The target was an MxaD family protein from Bacteroidota.

Target sequence: MGNVSVTKSINVSAQSAWEELSSFKGIENYSPIAKSVTTGEGTGATRVCTMPDGAEIDEILNKVDNDNMHFQYAINSEPFPVTGYVSDVKVKPTGDNSCEITWACTYNSAEEVEANMNGLFGGFYNLIIDGLEGHLN

Starting nanobody (VHH), numbered sequentially along the chain: QLQLVETGGGLVKPGGSLRLSCVVSGFPLRPYIMAWVRQAPGKELEWVSSIQHVLGEIYYEDSVKGRFTISTDNAKNTLYLQMSSLKPEDTAVYYCARDDYDTRAIEYWGQGTQVTVSS

Structure prediction before any mutation:
């Protein structure tokens, strides 16, 4: 079982970060994703992310907890050699204009690809969090 | 069975262009760092360029920046190196390689394709 967790502090308010992330919309504005289309709102919403090479990642929002600034999503399509991918995203206030974001996932893969997938997912989360900070500032 | 097959090499005059191809079987390109490396006669293996297109990470060795472009076609499971403004010092056997993200070591590579730049 693969397990990845990235935690970073950024210089935007928790409320701003949470509103952007939990909308499940516009991820292309702060990540390497080329475009995204969201259907529905809140728990059960779906999102299709199109990568620059045209690959599509189908995602579903499993739950949204606005009180604790935590959402969980899964992927339904598999451009990666993994199964059972579930991600948890958390925002924690650290000041009036600062917060801490934790982006984590678990998944299953063949043992020989696990280290590479940990690196890829961790790298991707790092880029999203930095991109979010740049986008909101 | 993992296999990487390089093609597209040849003899070209200085200032010319070539496009190298690497057809990959046995694994998908998308989740991996893919690289071109080269070895000139009597020289050590030299890293040329690498790509992780999901992360948007593309890097070039300084002497090839602006002249070489690395890319992929994931539908064809193929890695490319577009080479332009070729110089005699680019003469080498070019290898396609898969880099291990965790160890940053090259685990798999093909048999290579010869590029010769001379008048």
């Amino acid at each position: 079982m693969g397990n990845v967790s990235v935690t970073k502090s950024i210089n935007v308010s928790a409320q701003s970060a949470w509103e952007e992330l939990s909308s499940f919309k516009g991820i292309e504005n702060y990540s390497p994703i080329a475009k995204s289309v969201t259907t529905g709102e809140g728990t059960g919403a779906t999102r299709v992310c199109t990568m620059p090479d045209g690959a599509e990642i189908d995602e579903i929002l499993n739950k949204v907890d606005n009180d604790n600034m935590h959402f969980q999503y899964a992927i339904n399509s598999e451009p990666f050699p993994v199964t059972g991918y579930v991600s948890d995203v958390k925002v924690k206030p650290t000041g009036d204009n600062s917060c801490e974001i934790t982006w984590a996932c678990t998944y299953n893969s063949a043992e020989e690809v696990e280290a590479n997938m940990n690196g890829l997912f961790g790298g991707f989360y790092n880029l999203i969090i930095d991109g979010l900070e740049g986008h909101l500032n | 069975q993992l296999q990487l097959v390089e093609t597209g090499g040849g003899l070209v005059k200085p200032g010319g262009s070539l496009r190298l191809s690497c057809v990959v079987s046995g694994f998908p390109l998308r989740p991996y760092i893919m690289a071109w490396v080269r070895q000139a006669p009597g020289k050590e293996l030299e890293w040329v360029s690498s790509i992780q297109h999901v992360l948007g990470e593309i890097y070039y060795e300084d002497s090839v920046k602006g002249r070489f472009t690395i890319s992929t076609d994931n539908a064809k499971n193929t890695l490319y190196l577009q080479m332009s403004s070729l110089k005699p010092e680019d003469t080498a056997v070019y290898y396609c390689a898969r880099d291990d993200y965790d160890t940053r070591a090259i685990e798999y590579w093909g048999q290579g394709t010869q590029v010769t730049v001379s008048s």

All structures and binding effects here are model predictions, and experiments might show something different.

## Val54Leu

Val54Leu, in the binder's CDR2, left predicted binding about the same. Leu54 lay against the target's Met51 and Phe80, a hydrophobic pair suited to an aliphatic side chain. The starting nanobody could not be placed reliably on the target, so there were no valine contacts to compare. The start remained the working design.

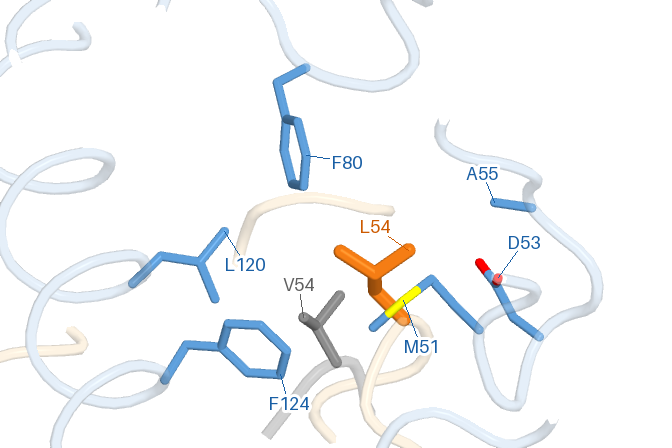
Val54Leu near target Met51, Phe80, Leu120 and Phe124, with the old side chain gray, the new one orange and target residues blue. These views use one predicted model apiece and draw its polar contacts as dashes; only those that persist from model to model count as bonds in the text.

## Tyr32Ser

The CDR1 mutant Tyr32Ser was expected to be a weaker binder than the start. An aromatic ring gave way to a small polar group, but neither design had a dependable placement, so contacts could not explain the result.

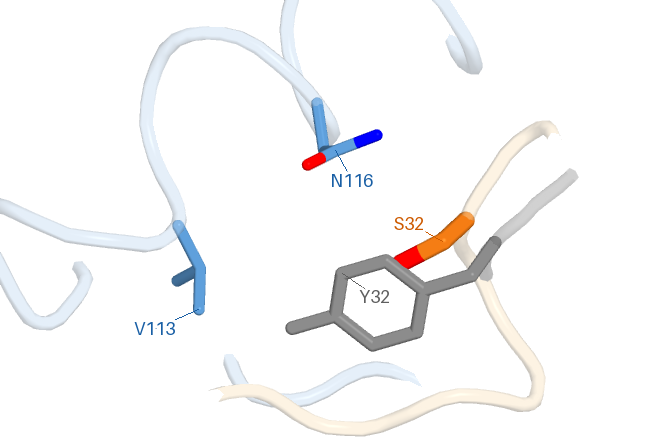
Tyr32Ser beside target Val113 and Asn116.

## Pro31Glu

Pro31Glu, also in CDR1, gave a predicted loss. The binding geometry was uncertain both before and after. The negative charge may have been unwelcome here, though no specific contact supported that inference.

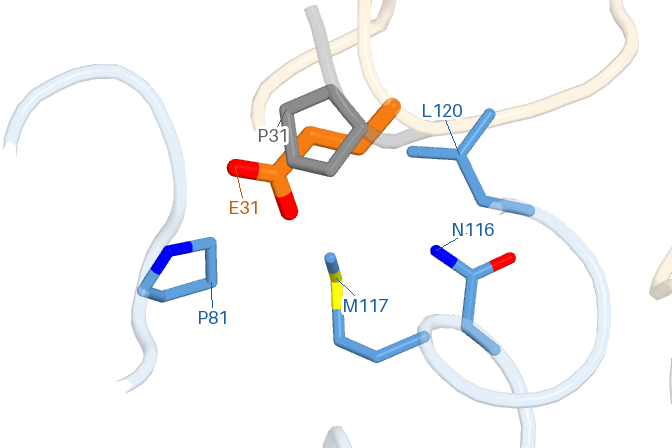
Pro31Glu with target Pro81, Asn116, Met117 and Leu120.

## Asp102Asn

In CDR3, Asp102Asn made no appreciable difference to predicted binding and was not kept. It removed a charge while preserving the side chain's size. The complex stayed poorly defined, leaving the role of that charge unclear.

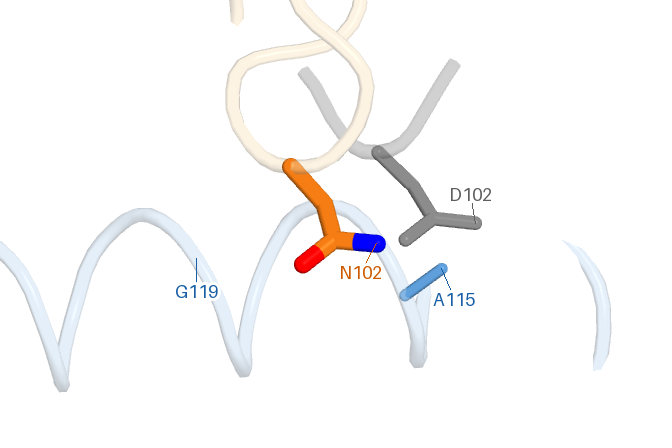
Asp102Asn near target Ala115 and Gly119.

## Pro31Phe

Pro31Phe brought a predicted gain and became the working design. Where the proline version had no trustworthy placement, this mutant set its CDR1 ring against the target's Pro79, Phe80, Pro81 and Leu120, and the backbone of Phe31 hydrogen-bonded to target Asn116. Prolines and leucine offer good nonpolar surfaces to an aromatic ring, so Phe31 probably gave the loop an anchor.

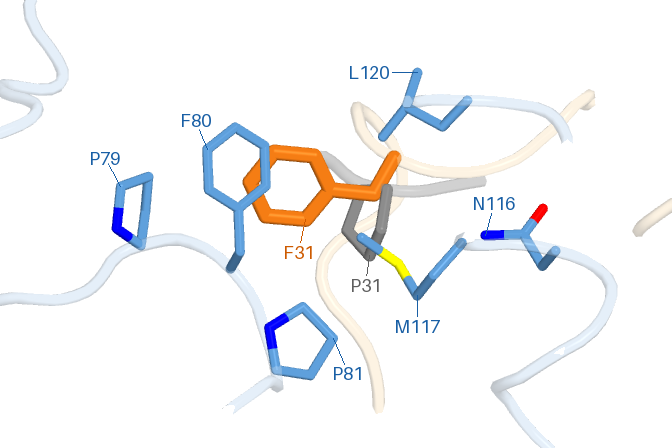
Pro31Phe among target Pro79, Phe80, Pro81, Asn116 and Leu120.

## Phe31Tyr

With Phe31Tyr, the nanobody was expected to be a weaker binder than the working design. Phe31 had occupied the target patch around Phe80 and Leu120, whereas the tyrosine mutant could not be positioned with confidence. The side chains differ only by a hydroxyl, suggesting that the patch had no room or no hydrogen-bond partner for it.

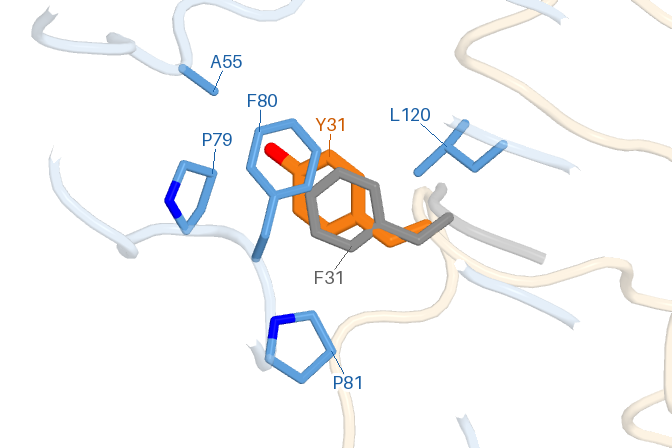
Phe31Tyr with target Ala55, Pro79, Phe80, Pro81 and Leu120.

## Tyr32Gly

A large predicted loss followed Tyr32Gly. In the working design, this CDR1 tyrosine rested against target Asn116, and without it no reliable arrangement emerged. Glycine removes the side chain and frees the backbone, which may also have unsettled the neighbouring Phe31. Together with the earlier serine mutant, this suggested that small residues served position 32 poorly.

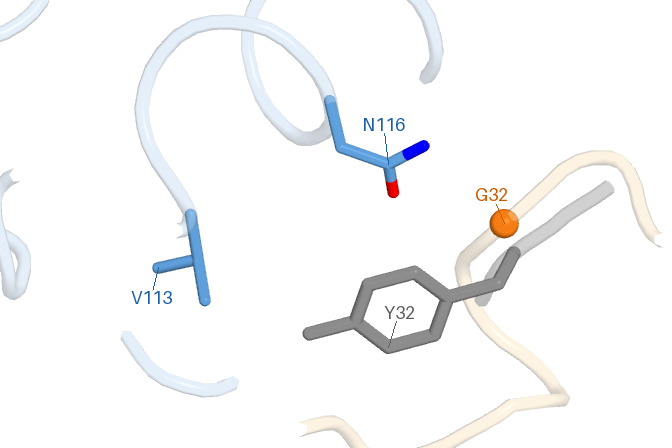
Tyr32Gly next to target Val113 and Asn116.

## Arg30Leu

The Arg30Leu mutant was expected to be a much weaker binder. Arg30, in CDR1, had formed a salt bridge with target Asp53, and the mutant's placement was uncertain. Leucine cannot pair with a carboxylate, so losing that charge pairing was the likely cause.

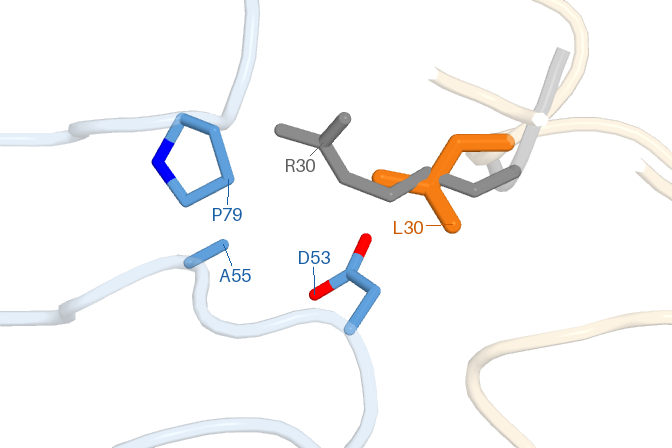
Arg30Leu near target Asp53, Ala55 and Pro79.

## Phe31Gln

Phe31Gln produced a large predicted loss. The ring's contacts with target Pro79, Phe80, Pro81 and Leu120 gave way to an ill-defined complex. A flexible, polar amide was probably a poor match for that surface, in keeping with the results for glutamate and tyrosine. The working design still carried Pro31Phe alone.

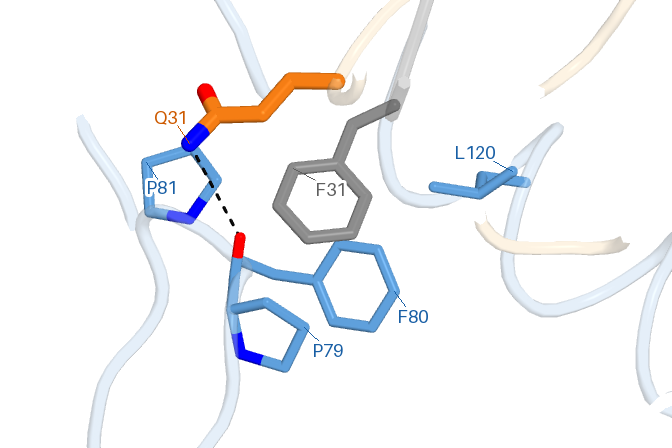
Phe31Gln with target Pro79, Phe80, Pro81 and Leu120.

## Val54Leu alongside Phe31

Made with Phe31 present, Val54Leu gave a predicted gain and was carried forward. Valine and leucine both contacted target Leu120 and Phe124, while the binder's His53 picked up a contact with target Asp53. The longer side chain may have filled the same hydrophobic space more fully. This change had been neutral in the starting design, so its benefit apparently depended on the anchor in CDR1.

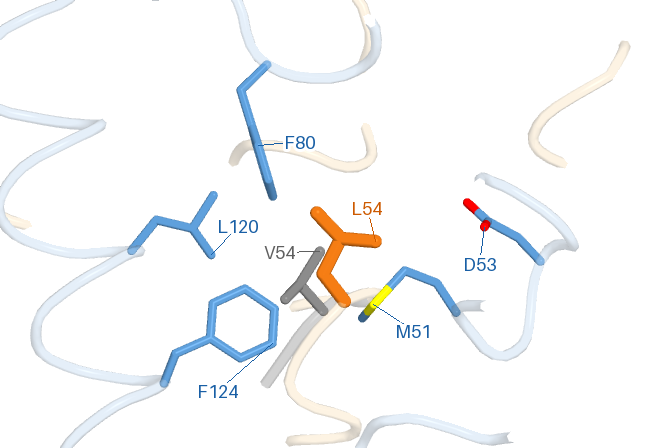
Val54Leu among target Met51, Asp53, Phe80, Leu120 and Phe124.

## His53Pro

The CDR2 mutant His53Pro was expected to be a stronger binder, and the change joined Pro31Phe+Val54Leu in the working design. Histidine had leaned on target Asp53, which proline only grazed. Nearby, the binder's Gln52 gained contact with target Leu120, and its Leu54 with target Met51 and Phe80, while its Leu55 lost target Gly123 and Leu127. Proline restricts the backbone, so the benefit plausibly came from how the loop presented these neighbours.

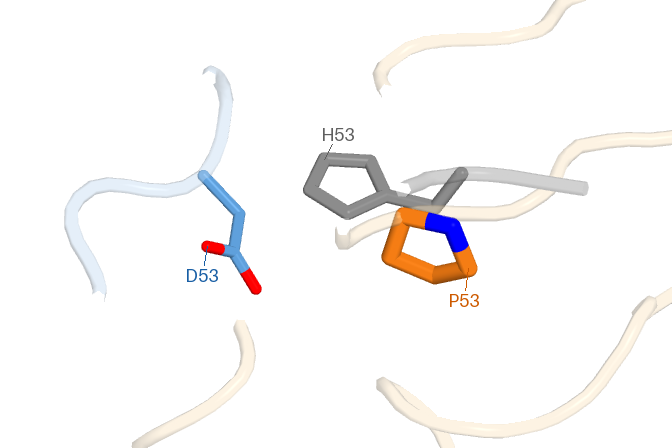
His53Pro beside target Asp53.

## Gly56Trp

Gly56Trp, further along CDR2, led to a large predicted loss. Glycine had just brushed target Pro52, whereas tryptophan lay against target Pro32. The binder's Tyr32, Leu54 and Leu55 found new contacts, but its Phe31 lost the backbone hydrogen bond to target Asn116, and its Gln52 and Leu54 parted from target Leu120 and Met51, respectively. Accommodating the bulky ring seemed to cost better interactions than it supplied.

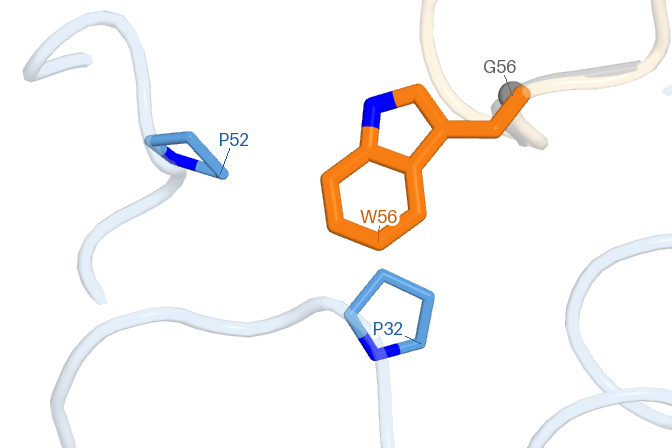
Gly56Trp near target Pro32 and Pro52, with the old binder laid onto the new pose.

## Tyr101Ala

Tyr101Ala, in CDR3, was expected to make a much weaker binder. Tyrosine had spanned Asn116, Gly119 and Leu120 on a target helix, and alanine reached only Asn116. The binder also shifted, with its Leu54 leaving target Phe80 for Leu120 and Phe124, and its Gln52 and Glu57 losing contacts. A helical glycine leaves a shallow surface that a flat ring can cover, and that fit probably helped hold the nanobody's orientation.

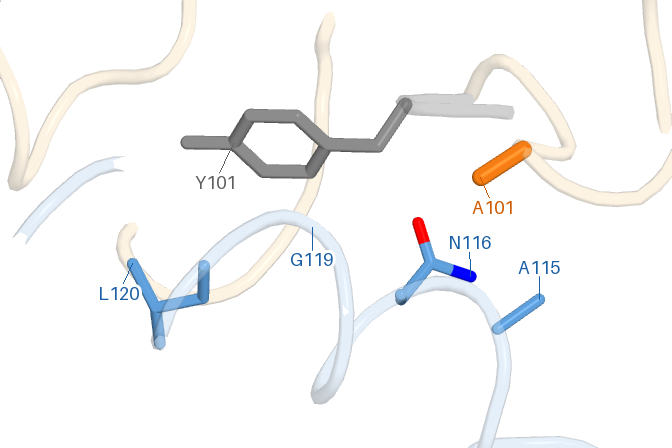
Tyr101Ala with target Ala115, Asn116, Gly119 and Leu120.

## Leu54Tyr

For Leu54Tyr, the predicted loss was large. Tyrosine kept leucine's contacts with target Met51 and Phe80 and added target Leu120, but the binder's Phe31 lost its own contact with that residue. The new CDR2 ring may have crowded the CDR1 anchor while bringing a hydroxyl into nonpolar surroundings.

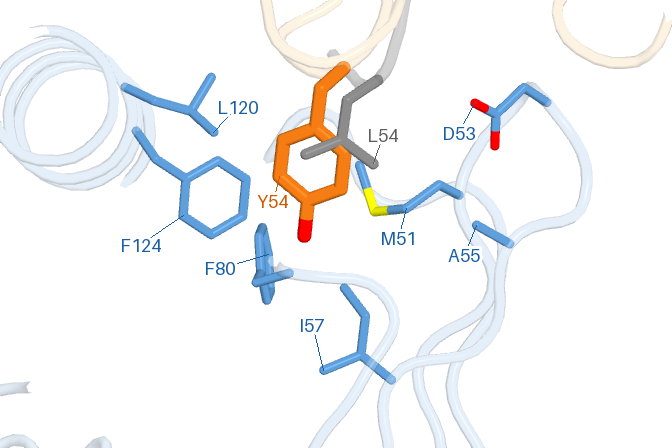
Leu54Tyr among target Met51, Ile57, Phe80, Leu120 and Phe124.

## Leu55Trp

Leu55Trp came out as a predicted loss. This CDR2 leucine had touched target Leu120 and Phe124, and tryptophan extended that reach to target Pro32, Met51 and Leu127. Meanwhile, the binder's Phe31 lost target Leu120 and its Glu57 lost target Leu127. The broader footprint apparently came at the expense of other binder residues.

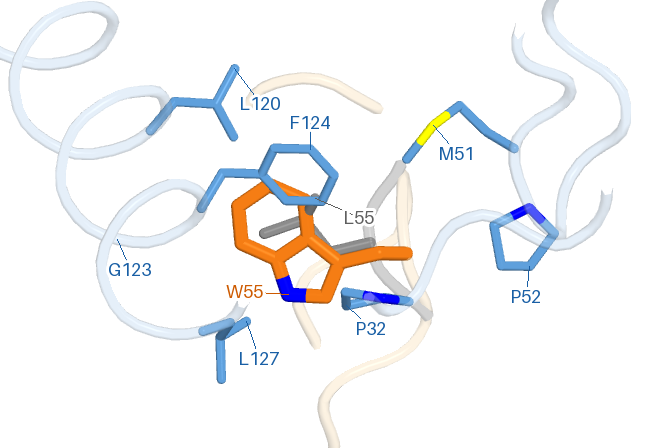
Leu55Trp with target Pro32, Met51, Leu120, Phe124 and Leu127.

## Leu54Phe

Leu54Phe was expected to yield a weaker binder, so leucine stayed. Phenylalanine retained target Met51 and Phe80 and added target Ile57 and Leu120, so the contacts alone did not explain the loss. A rigid ring may have fitted less comfortably than branched leucine, with the hydroxyl accounting for tyrosine's heavier penalty.

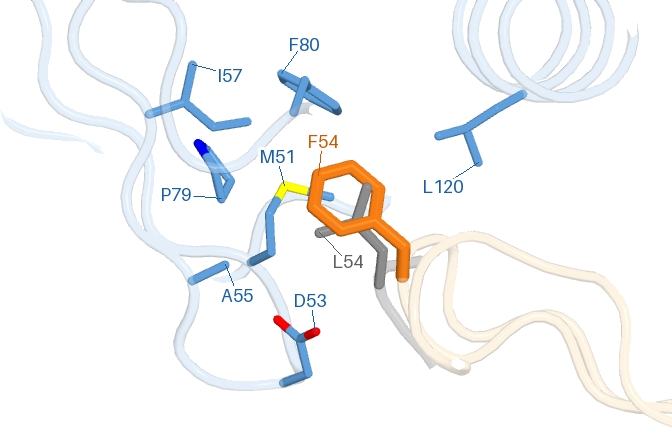
Leu54Phe near target Met51, Ile57, Phe80 and Leu120.

## The resulting design

The best design in the series carried Pro31Phe+His53Pro+Val54Leu. It was expected to be a much stronger binder than the start, and its interface was modelled with moderate confidence.

Final sequence: QLQLVETGGGLVKPGGSLRLSCVVSGFPLRFYIMAWVRQAPGKELEWVSSIQPLLGEIYYEDSVKGRFTISTDNAKNTLYLQMSSLKPEDTAVYYCARDDYDTRAIEYWGQGTQVTVSS

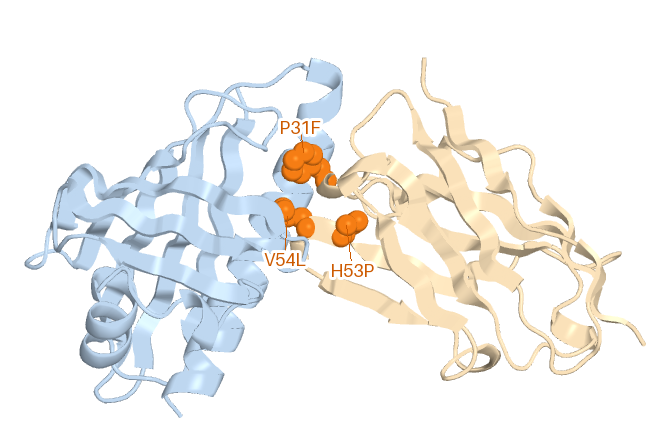
The whole final complex, with the target pale blue, the binder pale orange and the side chains that differ from the start as orange spheres.

## What the predictions favored

The predictions favored a binder that covered the target's hydrophobic surface around Met51, Phe80, Leu120 and Phe124 with closely fitting side chains. In CDR1, that meant a nonpolar ring at position 31 against target Pro79, Phe80, Pro81 and Leu120, flanked by a positive Arg30 for target Asp53 and a bulky Tyr32 for target Asn116. In CDR3, it meant the broad ring of Tyr101 across the target helix at Gly119.

CDR2 did best with proline at 53, leucines at 54 and 55, and glycine at 56. The binder's Gln52, Glu57 and Asp102 added contacts, and its framework Asn74 hydrogen-bonded to target Asp53, but none of these was varied in the final interface.

The changes to avoid were polar groups at binder position 31, removal of the charge at 30, small residues at 32 or 101, and large aromatics at 54 to 56. At 54 and 55, those rings touched more of the target yet weakened predicted binding, so medium-sized aliphatic side chains were the favored choice.